Fitting an antibody to a mixed surface on flavin reductase

A binder that covers a charged side chain takes away some of its water and usually has to offer a polar partner in return, while a nonpolar patch asks for a close fit. This site on a flavin reductase from Micromonosporaceae posed both problems, with acidic, basic and hydrophobic residues spread across helices and loops.

The target sequence: MLVPRTEHVGERPSWDCRVCGRPWPCATAKVELAEQYHHFSHGLSVYLGSCMIEAIDDWAAGTGGPPADLYERFLGWADPGIA

The starting antibody Fv: VH: EVQLVESGGGLVQPGGSLRLSCAASGFTFSDYNMNWVRQAPGKGLEWVGEIIKKKKKYTTHYAESVKGRFTISRDDSKNSLYLQMNSLKTEDTAVYYCAREGTSESYSDEDSSGLDPWGQGTTVTVSS VL: DIVMTQTPLSLSVTPGQPASISCKSSQSVLPKLIARLLNWVLQKPGQSPQRLIYEATKRASGVPDRFSGSGSGTDFTLKISRVEAEDVGVYYCMQSFPPPTFGQGTKLEIK

Here is the predicted structure of the unmutated complex.
Amino acid sequence: MLVPRTEHVGERPSWDCRVCGRPWPCATAKVELAEQYHHFSHGLSVYLGSCMIEAIDDWAAGTGGPPADLYERFLGWADPGIA
Amino acid sequence: EVQLVESGGGLVQPGGSLRLSCAASGFTFSDYNMNWVRQAPGKGLEWVGEIIKKKKKYTTHYAESVKGRFTISRDDSKNSLYLQMNSLKTEDTAVYYCAREGTSESYSDEDSSGLDPWGQGTTVTVSS
Amino acid sequence: DIVMTQTPLSLSVTPGQPASISCKSSQSVLPKLIARLLNWVLQKPGQSPQRLIYEATKRASGVPDRFSGSGSGTDFTLKISRVEAEDVGVYYCMQSFPPPTFGQGTKLEIK
Repeated sequence: MLVPRTEHVGERPSWDCRVCGRPWPCATAKVELAEQYHHFSHGLSVYLGSCMIEAIDDWAAGTGGPPADLYERFLGWADPGIA
Repeated sequence: EVQLVESGGGLVQPGGSLRLSCAASGFTFSDYNMNWVRQAPGKGLEWVGEIIKKKKKYTTHYAESVKGRFTISRDDSKNSLYLQMNSLKTEDTAVYYCAREGTSESYSDEDSSGLDPWGQGTTVTVSS
Repeated sequence: DIVMTQTPLSLSVTPGQPASISCKSSQSVLPKLIARLLNWVLQKPGQSPQRLIYEATKRASGVPDRFSGSGSGTDFTLKISRVEAEDVGVYYCMQSFPPPTFGQGTKLEIK
């Protein structure tokens, strides 16, 4: 599995992007990850899925619980044919 | 109704400073990212910078042409957005607009882009 | 930075005739993401800009249905089915991928 090269990573425990402050994956992270994983889309899905699991755990430890639409946020944008 | 009103524009010499304000009303200001966009006389629109809504973060981003000279801030208790402009150049002469980003707090919102509404603008003239 | 290239830069149209403005993005990665970040903005003479189209195809509130947006890959189009006198102004495409950038603008005039 390739190590993600993007500087736009989720800052724990909020999972806001450490660079731009928007919810991670931010638009920049999406483009840079898509470029890096162009020939290895399964690896991207595995990486994003692991991030989602960690985020769920982080939010479970907090008071607010996980936000809605976790699949769409972390994985849905990377699926072929999904906007 | 949603309104954005800029103020603070004026005439200033190169190397000077000026602070613009944008008063927001008609929406929950703290829920939105805010932007500054400018338009030089007879020219097109140029994005200047943004400030995001997250209170702990309030992360700002700037166009390369203004980075290091301009500072965006906000005061959610006053529903106000600010642009501090230092080391002004003649190239900074423009009408400055504040604009609300159409995104909500939720990243899953499909209407996550665009600027709506825009203020009426305030004119900054930098000349000797 | 993403470069947005508009054509034409100036357009003169007889009232009642159609108009079409093209916008090409330099970003080809994730075209569906880019389309969701593509907007059209109109600046009428002496006015501040106003949003016309967002997410490449969706009309903003109050925008007449004679305006429509479309896009495929890196190419986006704004169409006006029947130009009216109140449509004069400068049309910008805008993309919201950081940093946001605008096309050069297309000035629409009535012939």

Every structure and outcome here was computed, and none was measured in a lab. Numbering runs sequentially along each chain. Binder residues are marked VH or VL, and unmarked residues belong to the target. Each step was compared with the parent sequence, meaning the best design up to that point.

Step 1 combined VH T59V and VH D111E. The threonine had rested against target C20, and the aspartate had no steady partner. The predicted consequence was strengthened binding, and both substitutions entered the parent sequence. Valine kept the C20 contact, while glutamate formed a salt bridge with K30. Its extra reach may explain the gain, though neither substitution was tried alone.

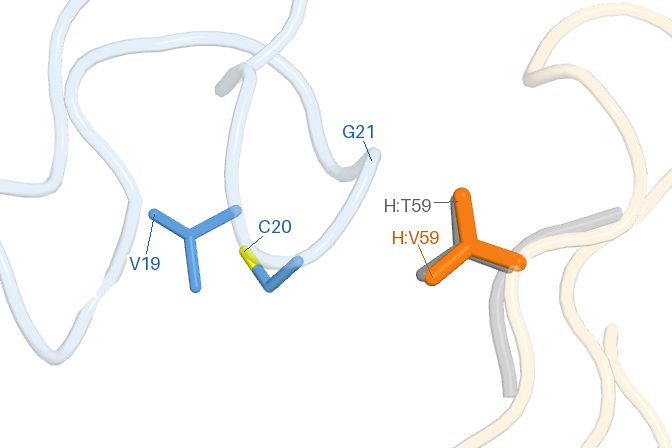
VH T59V beside target V19, C20 and G21, with the old side chain gray, the new one orange and target residues blue. Each close-up shows one of several predicted models, with close polar atoms joined by dashes; the text follows the consensus of the predictions, so the two can differ.

Step 2 paired VH K56Y with VL P31L. The lysine had formed a salt bridge with D16, and the proline had touched A83. With both applied, predicted binding was sharply reduced. The binder could not be placed confidently, leaving no contacts to explain why.

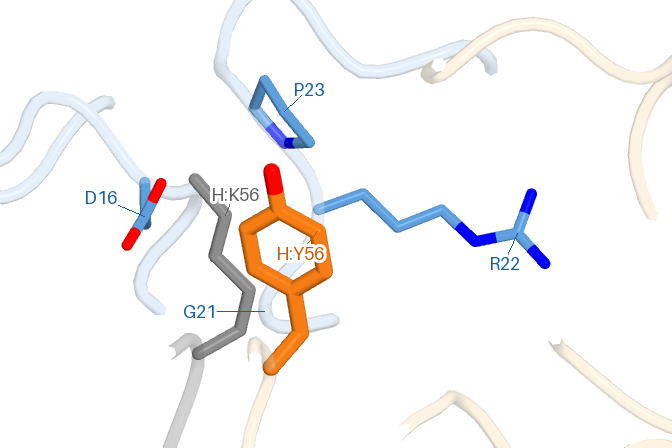
VH K56Y near target D16, G21, R22 and P23.

Step 3 tried VH E50P and VH E110R, replacing glutamates that had paired with R22 and leaned on P23, respectively. Carrying these, the binder was expected to be weaker than the parent sequence. Proline made no steady contact, and arginine only grazed P23. The lost salt bridge was a plausible cause.

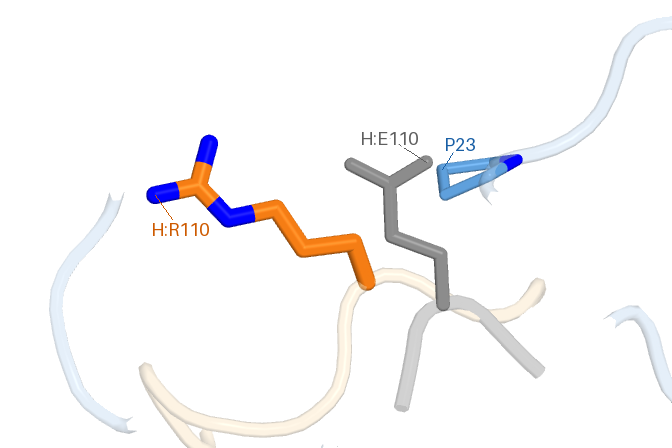
VH E110R beside target P23.

Step 4 introduced VL L30Y and VL F97W. The leucine had nestled among K30, V31, A34 and W77, and the phenylalanine against A27, T28 and V31. For complex formation, the computed result was a large loss. No reliable binding arrangement emerged, perhaps because this helical face could not accommodate the added bulk.

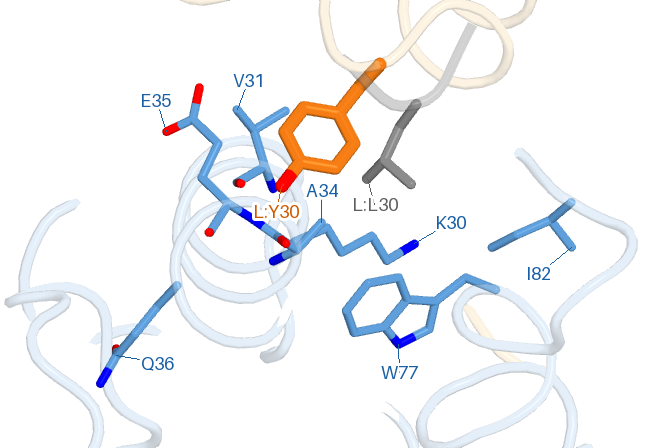
VL L30Y, overlaid on the parent's pose, near target K30, V31, A34 and W77.

Step 5 took VH K56Y alone, again replacing the lysine paired with D16. In predicted binding, it was on par with the parent sequence, which was retained. Tyrosine lay against D16 and P23, possibly offsetting the missing salt bridge. This implicated VL P31L, alone or in combination, in the loss at step 2.

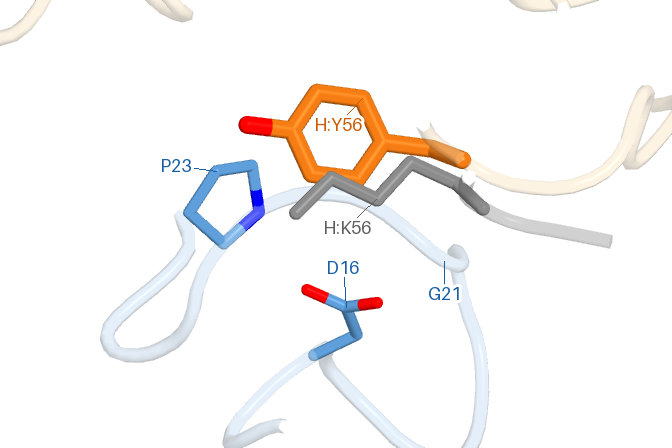
VH K56Y with target D16, G21 and P23.

Step 6 combined VH V59T and VH Y107N, where valine had touched C20 and tyrosine D69. The modelled consequence was roughly preserved binding, and neither substitution was kept. Threonine only brushed V19 and C20, and asparagine hardly reached D69. Neither earlier contact seemed essential, which pointed toward VH D111E as the useful part of step 1.

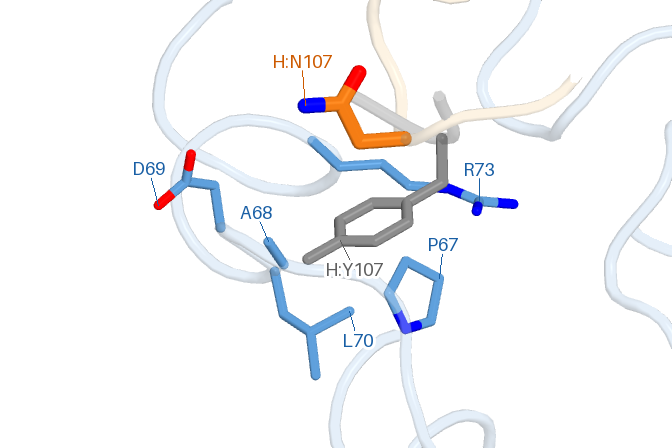
VH Y107N near target P67, D69 and R73.

Step 7 made VH Y107S and VH D109M in CDR-H3. The tyrosine had lain against D69, while the aspartate had no lasting contact. With these applied, predicted binding was greatly enhanced, and both joined the parent sequence. Serine hydrogen-bonded to D69, and methionine settled against E72 and R73. Between them, the unchanged VH S108 gained contact with P67 and hydrogen bonds to D69. Shedding a bulky ring and a negative charge near target acids may together have let the loop sit closer.

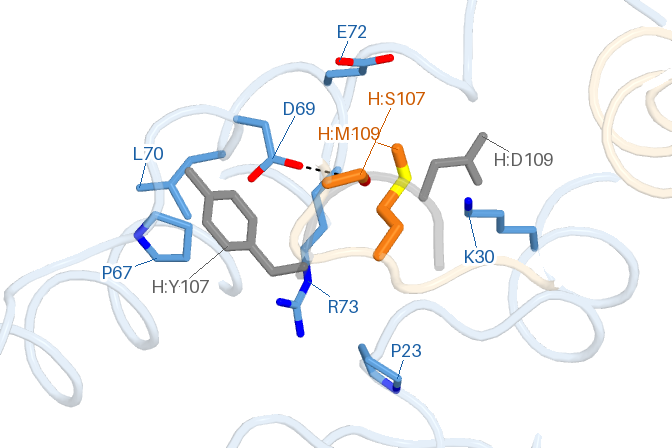
VH Y107S and VH D109M near target P67, D69, E72 and R73.

Step 8 tested VH S108Y. This serine had touched P67 and made both backbone and side-chain hydrogen bonds with D69 and R73. Carrying tyrosine, the binder was predicted to be far weaker than the parent sequence. The ring touched the same residues, but the hydrogen bonds vanished, and VH M109 lost R73. Packing apparently could not replace a small, well-placed hydroxyl.

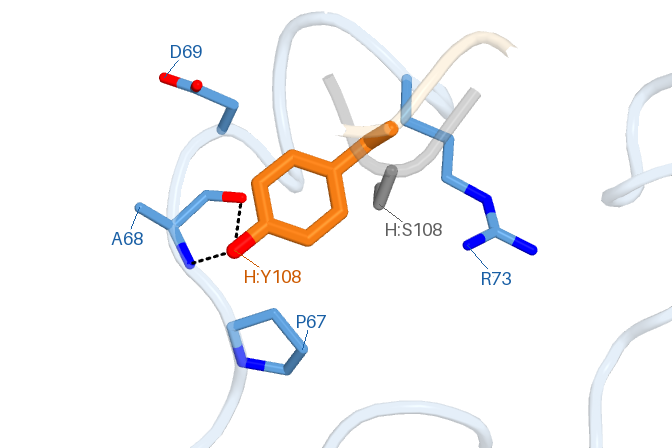
VH S108Y beside target P67, A68, D69 and R73.

Step 9 made VH I52L in CDR-H2, where isoleucine had only skimmed C20, G21 and R22. The computed effect on complex formation was a gain, and leucine was carried forward. It packed against G21 and R22, while VH K56 reached P23 and VH H61 hydrogen-bonded to the C20 backbone. Moving the side chain's branch point outward probably suited this target loop better.

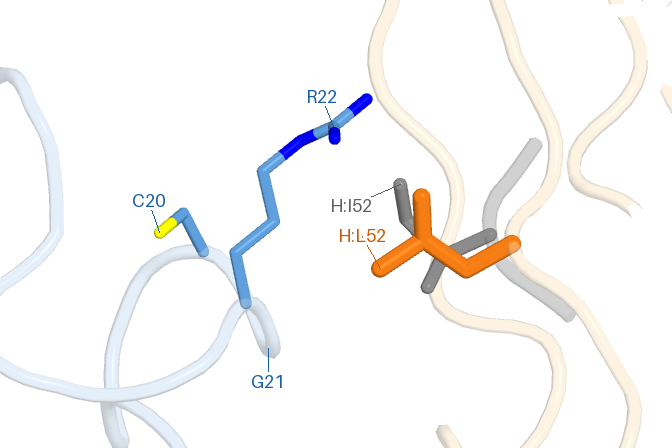
VH I52L beside target C20, G21 and R22.

Step 10 paired VH S107V with VH S108D, replacing the serines bonded to D69 and, for the latter, R73. In predicted binding, the variant was far inferior to the parent sequence. Valine found no steady partner, and aspartate merely rested on P67 and A68. Lost hydrogen bonds and repulsion from D69 were likely contributors.

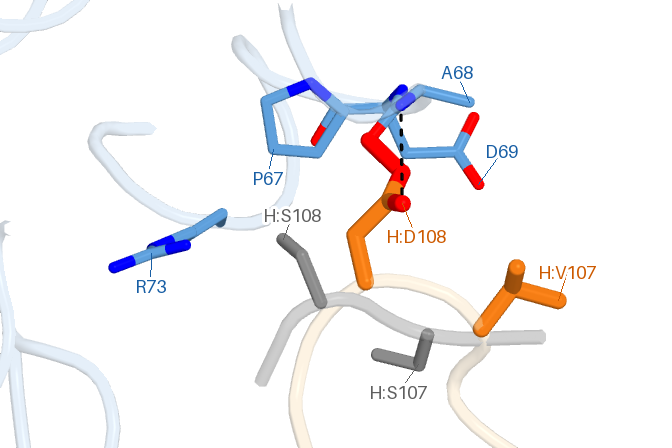
VH S107V and VH S108D near target P67, A68, D69 and R73.

Step 11 tried VL V29H in CDR-L1, where valine had sat against V31 and E35. The predicted consequence was greatly weakened binding. Histidine kept only V31. VL L33 lost A27 and VL F97 lost T28, although VL P98 picked up A27. The larger, more polar ring seemed to unsettle the surrounding fit.

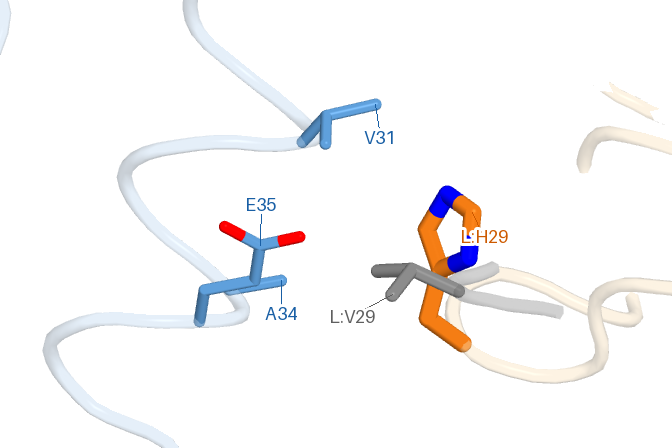
VL V29H beside target V31, A34 and E35.

Step 12 combined VH S108N, at the serine bonded to D69 and R73, with VL F97W, at the ring covering A27, T28 and V31. With both applied, modelled binding was much reduced. Asparagine bonded to R73 and the backbone of A68 and D69, while tryptophan kept the ring's contacts and added a hydrogen bond to T28. However, VH S107 lost its bond to D69. The loop may have shifted, but these contacts did not readily explain so large a drop.

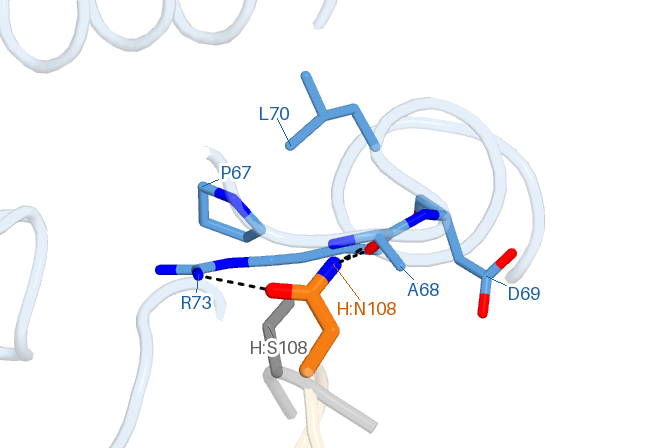
VH S108N near target A68, D69 and R73.

Step 13 tested VH V59M, where valine by now only grazed C20 and G21. Carrying methionine, the binder was predicted to be little different from the parent sequence, so valine stayed. Methionine packed against both residues, but VH L52 lost R22 and VH K56 lost P23, suggesting an even trade.

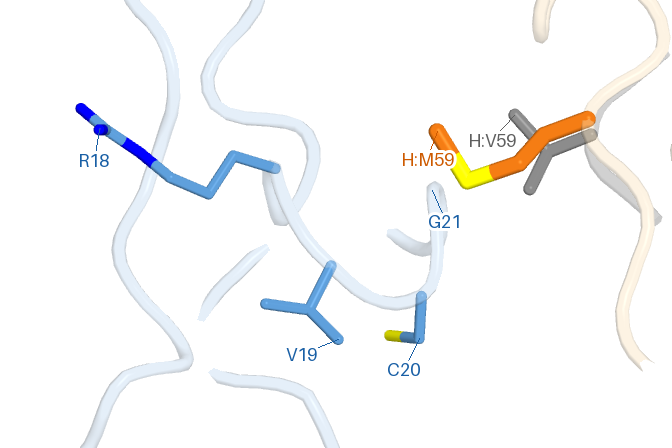
VH V59M beside target R18, V19, C20 and G21.

Step 14 introduced VH E50R at the glutamate paired with R22. For complex formation, the prediction was a large loss. No trustworthy placement was found, and the likely reason was that a salt bridge had given way to repulsion between arginines.

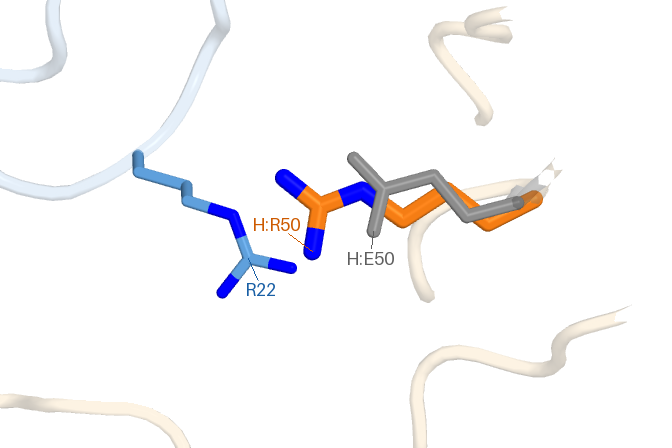
VH E50R, overlaid on the parent's pose, beside target R22.

Step 15 paired VH S108F with VL F97Y, replacing the serine bonded to D69 and R73 and the ring on A27, T28 and V31. In computed binding, this variant was far inferior to the parent sequence. Tyrosine preserved the ring's contacts, but VH F108 simply lay against D69 and E72, and VH S107 lost its hydrogen bond. That made the VH substitution the likelier cause.

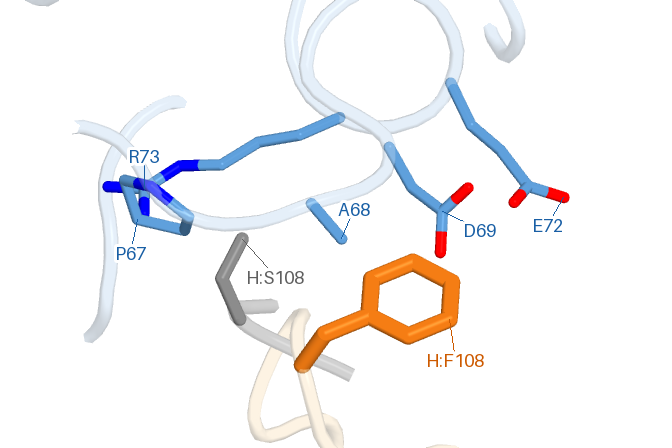
VH S108F near target D69, E72 and R73.

Step 16 combined VH L52E and VH S108D. The leucine had rested on G21 and R22, and the serine had bonded to D69 and R73. The predicted consequence was severely weakened binding, with no dependable model of the complex. Burying new carboxylates, one of them beside D69, was probably costly.

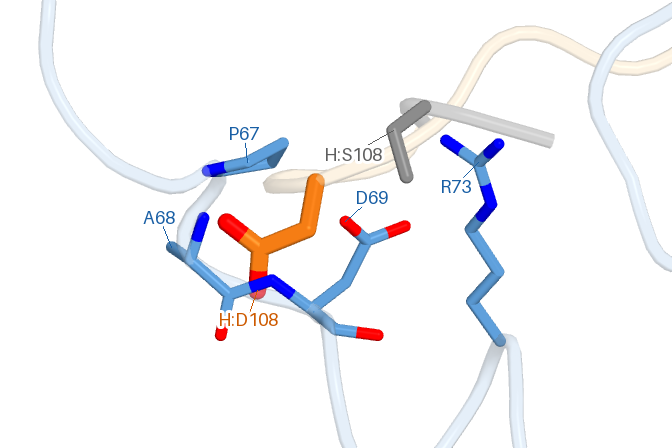
VH S108D, overlaid on the parent's pose, near target P67, A68, D69 and R73.

The best design overall came from step 9 and was predicted to bind far better than the start. It carried VH I52L, T59V, Y107S, D109M and D111E, with VL unchanged.

Its sequence: VH: EVQLVESGGGLVQPGGSLRLSCAASGFTFSDYNMNWVRQAPGKGLEWVGEILKKKKKYVTHYAESVKGRFTISRDDSKNSLYLQMNSLKTEDTAVYYCAREGTSESSSMEESSGLDPWGQGTTVTVSS VL: DIVMTQTPLSLSVTPGQPASISCKSSQSVLPKLIARLLNWVLQKPGQSPQRLIYEATKRASGVPDRFSGSGSGTDFTLKISRVEAEDVGVYYCMQSFPPPTFGQGTKLEIK

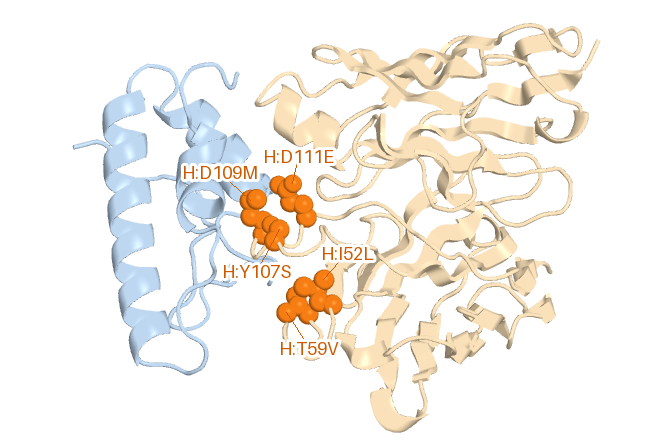
The whole final complex, with the target pale blue, the binder pale orange and side chains that differ from the start as orange spheres.

On the polar parts of this target, the predictions favored glutamates at VH 50 and VH 101 facing R22, and at VH 111 facing K30. They favored small hydroxyls at VH 107 and VH 108 for hydrogen bonds around D69 and R73, with methionine alongside at VH 109. For packing, they favored leucine at VH 52 against the target loop, and hydrophobic VL V29, VL L30 and VL F97 against the helix around V31.

VH 56 and VH 59 tolerated the alternatives tried. The predictions argued against removing the acid at VH 50, placing histidine at VL 29 or replacing VH S108, where every variant fared far worse, though only tyrosine was tried alone. Evidence against larger rings at VL 30 and VL 97, or against replacing VL P31, came only from paired substitutions and was less certain.